The target is an acylphosphatase from Micrococcales.

Target sequence: MTATDRIRRRFVVHGSVQGVGFRMAAAHEARRLGVAGSVRNRVDGTVEAEVEGTADAVRAMDAWLAQGPPSARVDRVDAAEAEPRGDEGFRIA

Starting binder, a nanobody numbered sequentially along its chain: EVQLVESGGGLVQPGGSLTLSCAASGFVFSDSFMAWYRQAPGKKRELVAGINARGVELYMDSVKGRFTISRDNAKNSVYLQMNSLRAEDTAVYYCARIDYAGGRSYPSKISWGQGTLVTVSS

Predicted complex (target, then binder):
Amino acid sequence: MTATDRIRRRFVVHGSVQGVGFRMAAAHEARRLGVAGSVRNRVDGTVEAEVEGTADAVRAMDAWLAQGPPSARVDRVDAAEAEPRGDEGFRIA
Amino acid sequence: EVQLVESGGGLVQPGGSLTLSCAASGFVFSDSFMAWYRQAPGKKRELVAGINARGVELYMDSVKGRFTISRDNAKNSVYLQMNSLRAEDTAVYYCARIDYAGGRSYPSKISWGQGTLVTVSS
Repeated sequence: MTATDRIRRRFVVHGSVQGVGFRMAAAHEARRLGVAGSVRNRVDGTVEAEVEGTADAVRAMDAWLAQGPPSARVDRVDAAEAEPRGDEGFRIA
Repeated sequence: EVQLVESGGGLVQPGGSLTLSCAASGFVFSDSFMAWYRQAPGKKRELVAGINARGVELYMDSVKGRFTISRDNAKNSVYLQMNSLRAEDTAVYYCARIDYAGGRSYPSKISWGQGTLVTVSS
């Protein structure tokens, strides 16, 4: 991943997305795609992910987050641009 | 061969509305993740909205509440309804297909249309 081409995006995933292995699946997919960042459950029942990497890799993660693992029901994804932070690796928070 | 043909761009006053359309061919449209991107002069092409095969919508905060993405699988088409347009929405808008079938394959393939110009000016 080159530093000059990095973008960062924050996602809030709505639906039946907590308690269904979403964070573990997201971390696995993020590592496979080579994106950095984190994923966490929010107290309002949503899942928040921040994803940083090349534009192509982040686009692939966009599509994955809208689908989720088979056990989840994703209803909507809200997204925002964020400034790259130089994160290394992808964490479950 | 994947083809994405945008239409519906034009000149509109601030506060106005436009509907963009994208006609798609050359792939299984009903299984696709489709998106609209935009590129203002001198800026990077940025995501605006996306919609997956099940109709799950994704929006950037900058357009949420003003723009609505939709799809019609019978017509192999994706649409972007743009309301309450602002000067900062001025850009070339691109239809995109992200070839990510939910598998673990990498890299994903992204196909782009030719773009349609939207100008928001008083």

Every structure and binding outcome here is a computed prediction, and none has been measured in an experiment.

## Mutant 1: position 56

How should the binder with Val56 to Asn rank against the starting design, our first template? Far below it, by prediction. In CDR2, Val56 rests against the target's Val74, whereas the mutant cannot be placed on the target with confidence. A polar amide is probably a poor substitute at this hydrophobic contact.

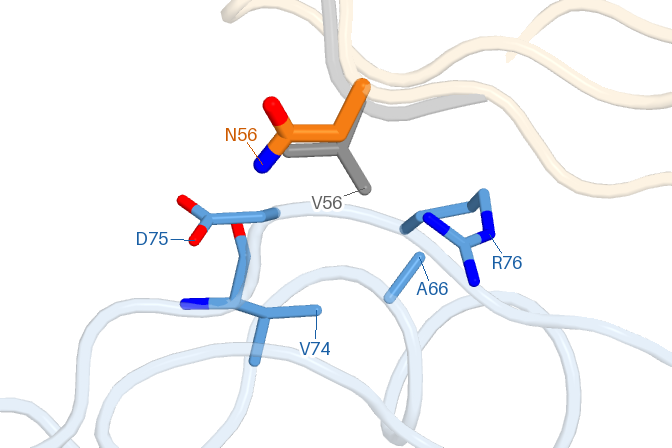
Val56 to Asn on the template's pose, with the old side chain gray, the new one orange, and target Ala66, Val74, Asp75 and Arg76 blue. Only one of the repeated predictions is pictured each time, with dashes for its possible hydrogen bonds; the discussion ignores those that don't recur across predictions.

## Mutant 2: positions 56, 100 and 104

Are Val56 to Gln, Tyr100 to Thr and Arg104 to Gln together deleterious to binding? Yes, they are predicted to be deleterious. In the template, Val56 meets target Val74, while Tyr100 in CDR3 hydrogen-bonds to target Glu29 and lies against it, Ala63 and Trp64. The backbone of binder Arg104 hydrogen-bonds to target Arg32.

The mutant docks differently, with Thr100 against target Asp62, and Gln56 and Gln104 only grazing target Asp56 and Ala79, respectively. Losing nonpolar surface may undermine the original arrangement, but no single change can be blamed.

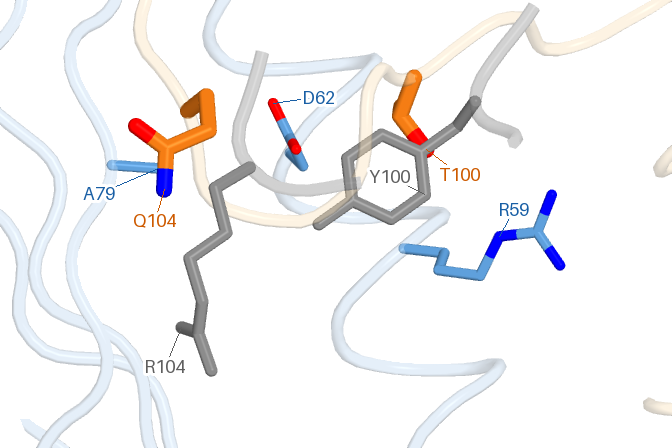
Tyr100 to Thr and Arg104 to Gln on the mutant's pose, with target Arg59, Asp62 and Ala79.

## Mutant 3: positions 58, 59 and 110

Do Leu58 to Phe, Tyr59 to Phe and Ile110 to Leu strengthen binding? No, predicted binding gets much weaker. In CDR2, Leu58 nestles against target Phe11 and Val77, and binder Tyr59 pairs its backbone with the target strand at Val77 and Ala79. In CDR3, Ile110 leans on target Arg59. The changes look conservative, yet no reliable complex emerges, which suggests that shape matters as well as hydrophobicity.

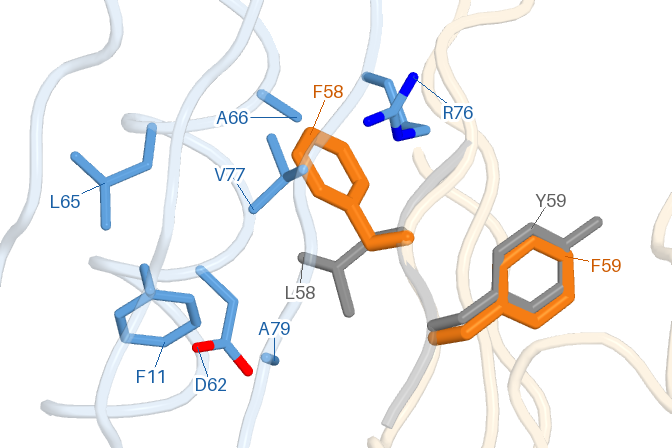
Leu58 to Phe and Tyr59 to Phe on the template's pose, with target Phe11, Val77 and Ala79.

## Mutant 4: position 105

Where does Ser105 to Gln rank against the template? Far below it in modelled binding. Ser105 in CDR3 only brushes target Arg32, but with glutamine there the binder has no dependable placement. So faint a contact does not explain so large a loss.

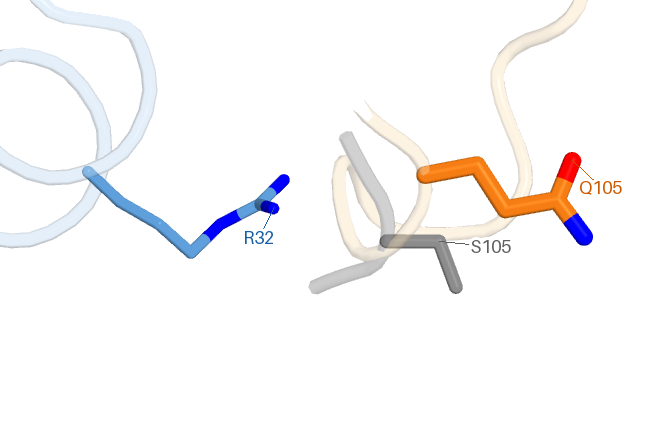
Ser105 to Gln on the template's pose, with target Arg32.

## Mutant 5: positions 58 and 105

Is Leu58 to Trp with Ser105 to Tyr harmful to binding? Yes, the pair is expected to be very harmful. The template has Leu58 against target Phe11 and Val77 and Ser105 just reaching target Arg32, while the mutant's docking is uncertain. Tryptophan may be too bulky for the leucine's place, though this mutant cannot separate the two changes.

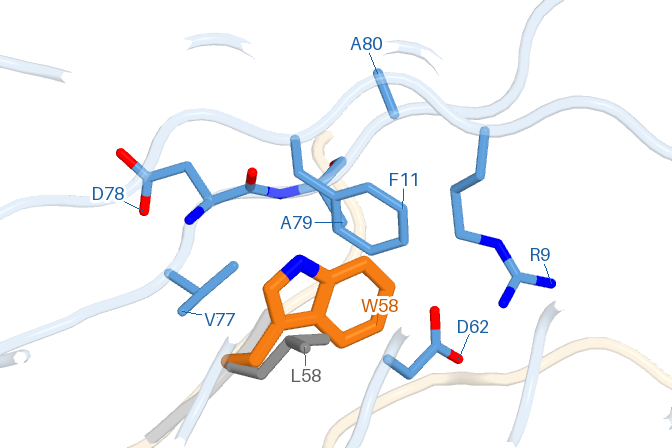
Leu58 to Trp on the template's pose, with target Arg9, Phe11, Val77 and Ala79.

## Mutant 6: positions 56, 58 and 106

Does combining Val56 to Asn, Leu58 to Tyr and Tyr106 to Leu tighten binding? No, computed binding is far weaker. All the original residues touch hydrophobic parts of the target: Val56 at target Val74, Leu58 at target Phe11 and Val77, and Tyr106 of CDR3 at target Leu33. No trustworthy pose is found for the mutant. Asn56 was already very damaging alone, so the result says little about the other changes.

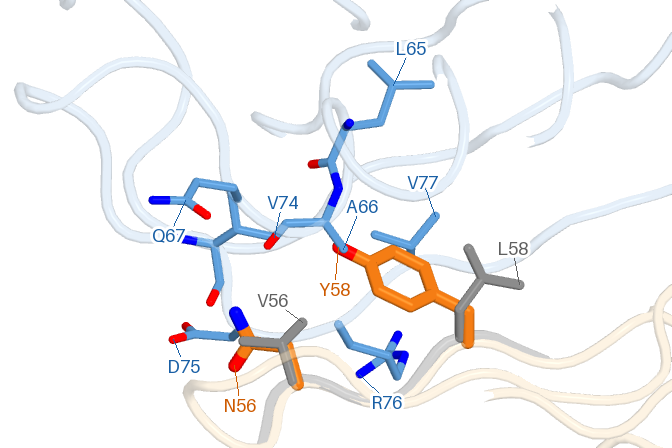
Leu58 to Tyr and Val56 to Asn on the template's pose, with target Ala66, Val74 and Val77.

## Mutant 7: position 33

How does Phe33 to Thr compare with the template? It is predicted to rank far lower. Phe33 in CDR1 covers Ala63 on a target helix, and the threonine mutant has no well-defined binding position. A small alanine leaves room for a broad ring to lie against the helix, and threonine is probably too short to do the same.

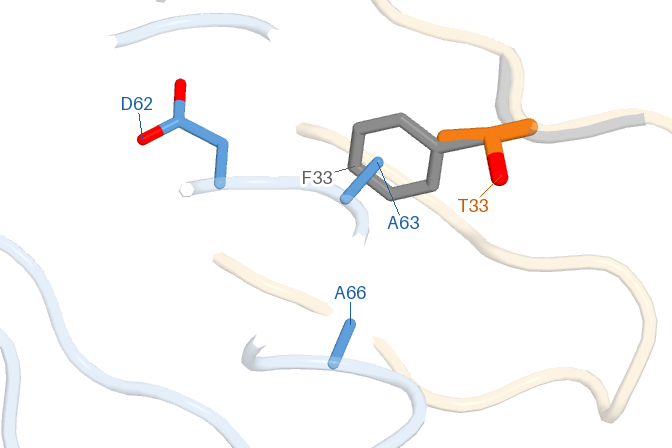
Phe33 to Thr on the template's pose, with target Asp62, Ala63 and Ala66.

## Mutant 8: position 28

Is Val28 to Thr deleterious to binding? No, it is predicted to be advantageous, and this mutant becomes the template. Neither residue at this CDR1 position keeps a steady contact with the target, so contacts do not account for the gain. Threonine retains valine's branched shape while adding a hydroxyl, which might suit the loop or its exposure to water.

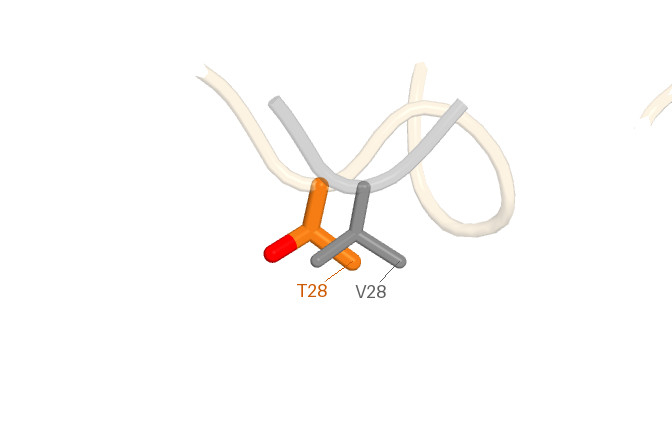
Val28 to Thr, with no target residue near enough to draw.

## Mutant 9: positions 58, 102 and 105

Do Leu58 to Pro, Gly102 to Ser and Ser105 to Ala strengthen binding? No, modelled binding falls sharply. The template's Leu58 sits against target Val77, while its Gly102 and Ser105 skim target Arg32. The mutant yields no convincing complex. Proline restricts the backbone and could distort the CDR2 stretch that pairs with the target strand, although the CDR3 changes may also contribute.

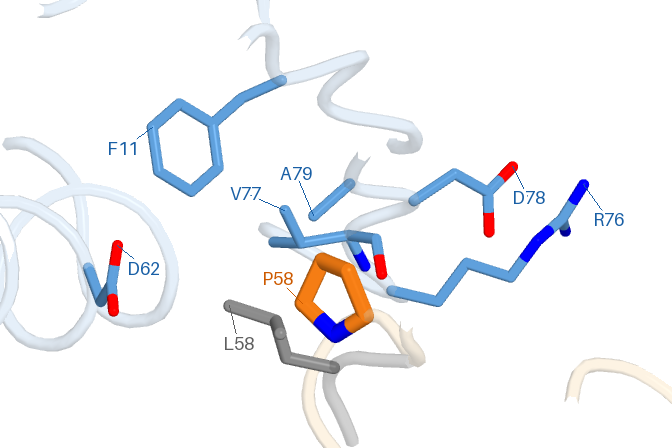
Leu58 to Pro on the template's pose, with target Phe11, Val77 and Ala79.

## Mutant 10: positions 33 and 58

Where should Phe33 to Tyr with Leu58 to Val be ranked? Far below the template, according to the prediction. Binder Phe33 and Leu58 lie against target Ala63 and Val77, respectively, and their replacements leave the pose in doubt. The added hydroxyl may be awkward to bury, or the shorter valine may leave a gap.

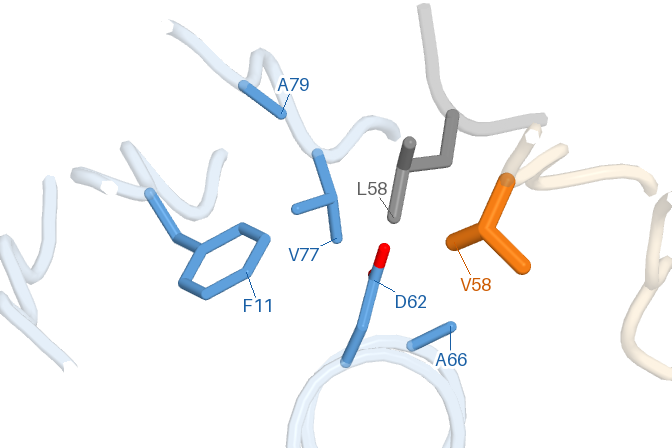
Leu58 to Val, with target Phe11, Val77 and Ala79.

## Mutant 11: positions 58 and 103

Do Leu58 to Arg and Gly103 to Asp impair binding? Yes, the predicted damage is large. The template's Leu58 contacts target Val77, and its Gly103 in CDR3 scarcely reaches target Arg32. The mutant cannot be docked reliably. Aspartate might in principle attract that arginine, but it also removes glycine's flexibility, and binder Arg58 brings a charge to a hydrophobic site.

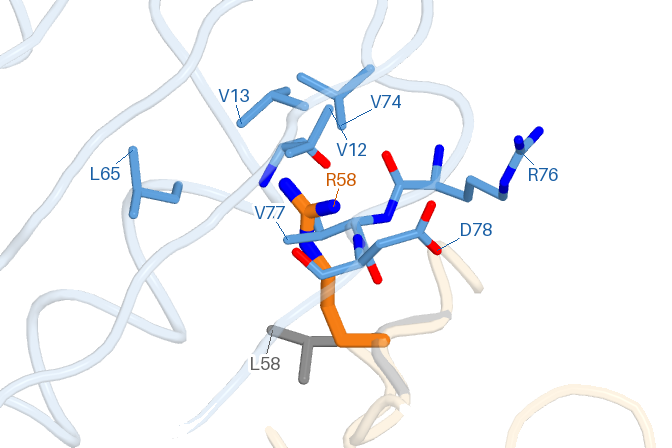
Leu58 to Arg on the template's pose, with target Leu65, Val74, Arg76 and Val77.

## Mutant 12: positions 59 and 100

Is binding stronger with Tyr59 to Val and Tyr100 to Asp? No, it is computed to be much weaker. Val59 keeps the backbone hydrogen bonds to target Val77 and Ala79. Tyr100, however, hydrogen-bonds to target Glu29 and Arg32 and presses on Glu29 and Trp64, while Asp100 holds no lasting contact.

The pose shifts, taking framework Trp112 off target Arg59 and framework Glu46 away from the like-charged target Glu81. The contacts point toward position 100, where a short acid could be repelled by target Glu29, but that change is not tested alone.

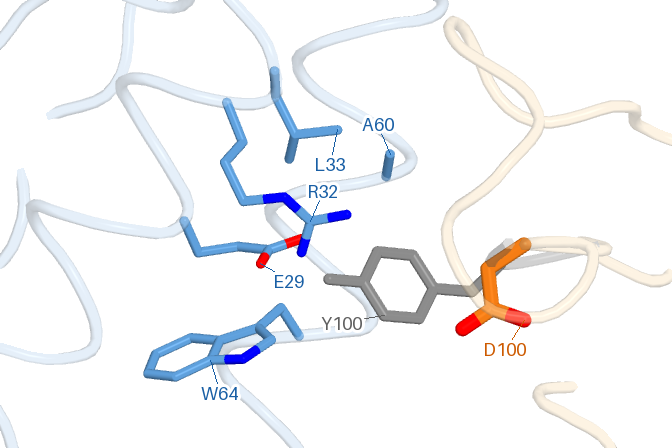
Tyr100 to Asp, with target Glu29, Arg32 and Trp64.

## Mutant 13: position 109

How should Lys109 to Gly rank against the template? Below it in predicted binding. Neither residue at this CDR3 position consistently touches the target, but the backbone of binder Arg104 loses its hydrogen bond to target Arg32. Glycine may act indirectly, by altering the loop's shape or mobility.

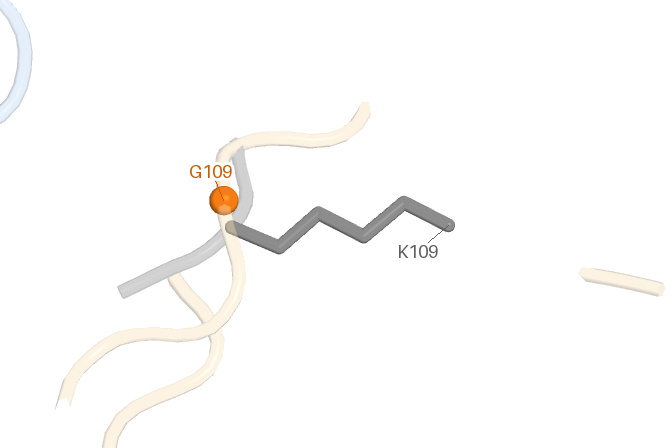
Lys109 to Gly, with no target residue within drawing range.

## Mutant 14: positions 52, 105 and 109

Are Asn52 to Ser, Ser105 to Tyr and Lys109 to Gly together deleterious? No, they are predicted to be highly advantageous, and all three enter the template. Where Ser105 only grazed target Arg32, Tyr105 lies across Ala60, Ala63 and Trp64 of the target helix and hydrogen-bonds to its Gln67. In CDR2, Ser52 gives up Asn52's hydrogen bond to the backbone of target Ala66, keeping only a light touch. Gly109 makes no steady contact.

Elsewhere, binder Phe33 gains contact with target Ala66 and binder Met60 with target Arg9, while binder Arg104 loses its backbone bond to target Arg32. The tyrosine's ring and hydroxyl offer a plausible explanation, but the credit belongs to the combination: Gly109 alone fared worse, and Tyr105 paired with Trp58 far worse.

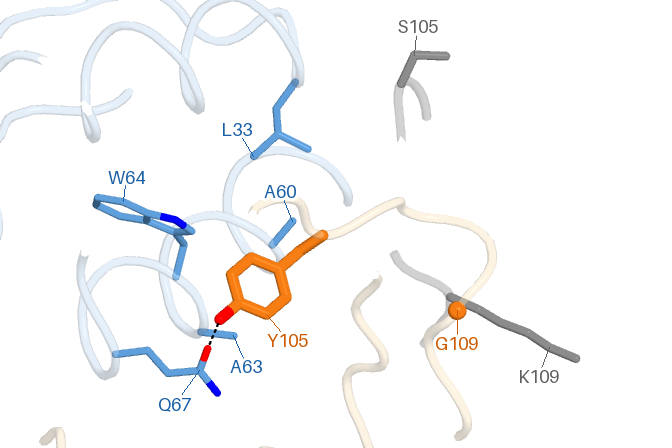
Ser105 to Tyr and Lys109 to Gly on the mutant's pose, with target Ala60, Ala63, Trp64 and Gln67.

## Mutant 15: positions 101 and 104

Do Ala101 to Ser and Arg104 to Lys strengthen binding? Yes, they strengthen modelled binding, and both CDR3 changes are carried forward. Position 101 has no persistent target contact before or after. Lys104, like the arginine it replaces, rests against target Arg32 despite their shared positive charge. These unchanged contacts leave the improvement unexplained.

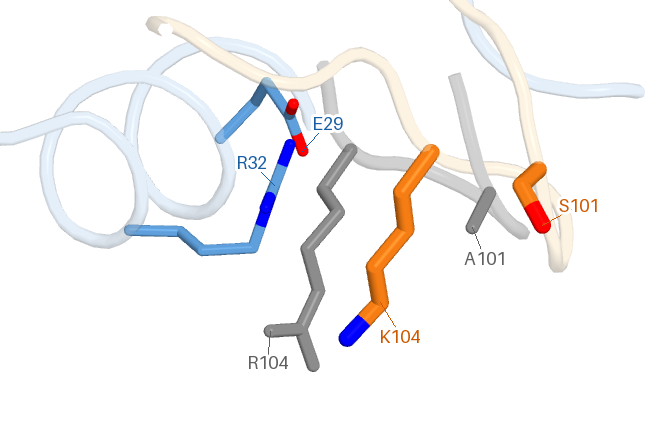
Arg104 to Lys and Ala101 to Ser, with target Glu29 and Arg32.

## Mutant 16: positions 56, 98 and 105

Where does the mutant with Val56 to Ile, Ile98 to Leu and Tyr105 to Gln rank? Its expected binding is far below the template's. Ile56 keeps target Ala66 and Val74 but loses Arg76, and Leu98 in CDR3 keeps target Arg59 but loses Ala63. Gln105 sustains neither the tyrosine's contacts along the target helix nor its backbone bond to target Arg32.

Binder Phe33 also leaves target Ala66, binder Leu58 leaves target Ala79, and binder Arg54 no longer bonds to the backbone of target Val74. Removing the ring is a likely cause, though the subtler changes may add to it.

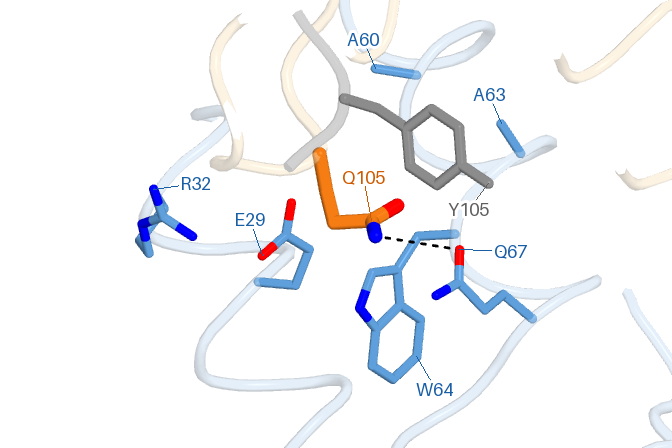
Tyr105 to Gln, with target Arg32, Ala60, Ala63, Trp64 and Gln67.

## Mutant 17: positions 104 and 105

Is Lys104 to Arg with Tyr105 to Gly detrimental to binding? Yes, severely so in the prediction. Arg104 does not maintain the lysine's contact with target Arg32, and Gly105 merely brushes target Trp64 where tyrosine covered the helix.

Binder Tyr106 picks up target Arg32, but binder Ile98 loses target Arg59, and the hydrogen bonds from binder Arg54 and Tyr100 to target Val74 and Gln67, respectively, disappear. Since Arg104 was present in the successful mutant 14, the missing tyrosine probably accounts for much of the loss.

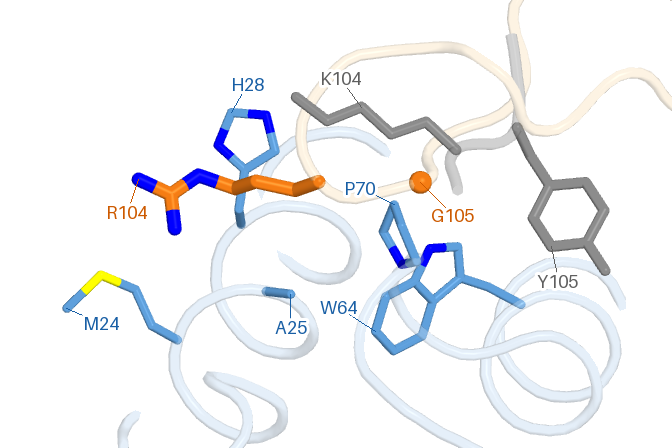
Tyr105 to Gly and Lys104 to Arg on the mutant's pose, with target Met24, His28, Trp64 and Pro70.

## What the predictions favor

The best design is mutant 15, with a confidently modelled interface and far better predicted binding than the start. It carries Val28 to Thr, Asn52 to Ser, Ala101 to Ser, Arg104 to Lys, Ser105 to Tyr and Lys109 to Gly.

Final sequence: EVQLVESGGGLVQPGGSLTLSCAASGFTFSDSFMAWYRQAPGKKRELVAGISARGVELYMDSVKGRFTISRDNAKNSVYLQMNSLRAEDTAVYYCARIDYSGGKYYPSGISWGQGTLVTVSS

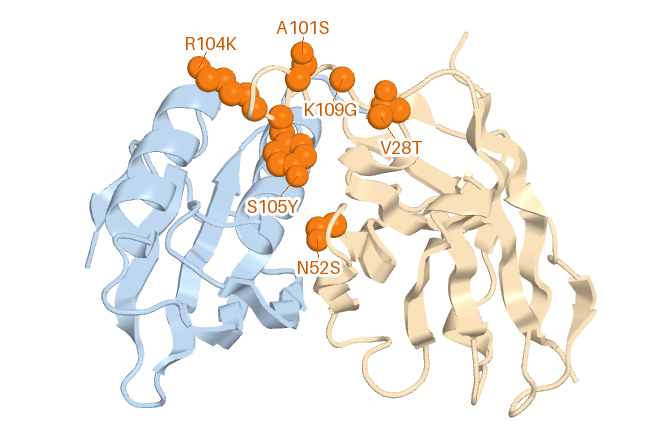
The whole final complex, with the target pale blue, the binder pale orange and the side chains that differ from the start as orange spheres.

The predictions favor a binder that holds both a strand and a helix of this target. Along the strand, the backbones of binder Glu57, Tyr59 and Asp61 pair with target Val77 and Ala79, flanked by binder Arg54 bonding to target Val74 and a salt bridge from binder Lys64 to target Asp78. Modest hydrophobic side chains suit this region: valine at binder position 56 and leucine at 58. Every mutant replacing Leu58 ranks far lower, although each also carries other changes.

On the helix, the predictions favor aromatic rings. Binder Phe33 and Tyr105 cover the target's alanines, with Tyr105 also reaching target Trp64, and both Tyr100 and Tyr105 hydrogen-bond to target Gln67. Binder Tyr37, Ile98, Ile110 and Trp112 supply aromatic and aliphatic surface around target Arg59. Thr28 helps without a steady contact, while Ser52, Tyr105 and Gly109 are supported as one set, and Ser101 and Lys104 as another.

The predictions argue against polar amides at binder position 56, against bulkier, shorter, charged or proline residues at 58, and against trading the rings at 33, 100 and 105 for smaller, nonaromatic residues.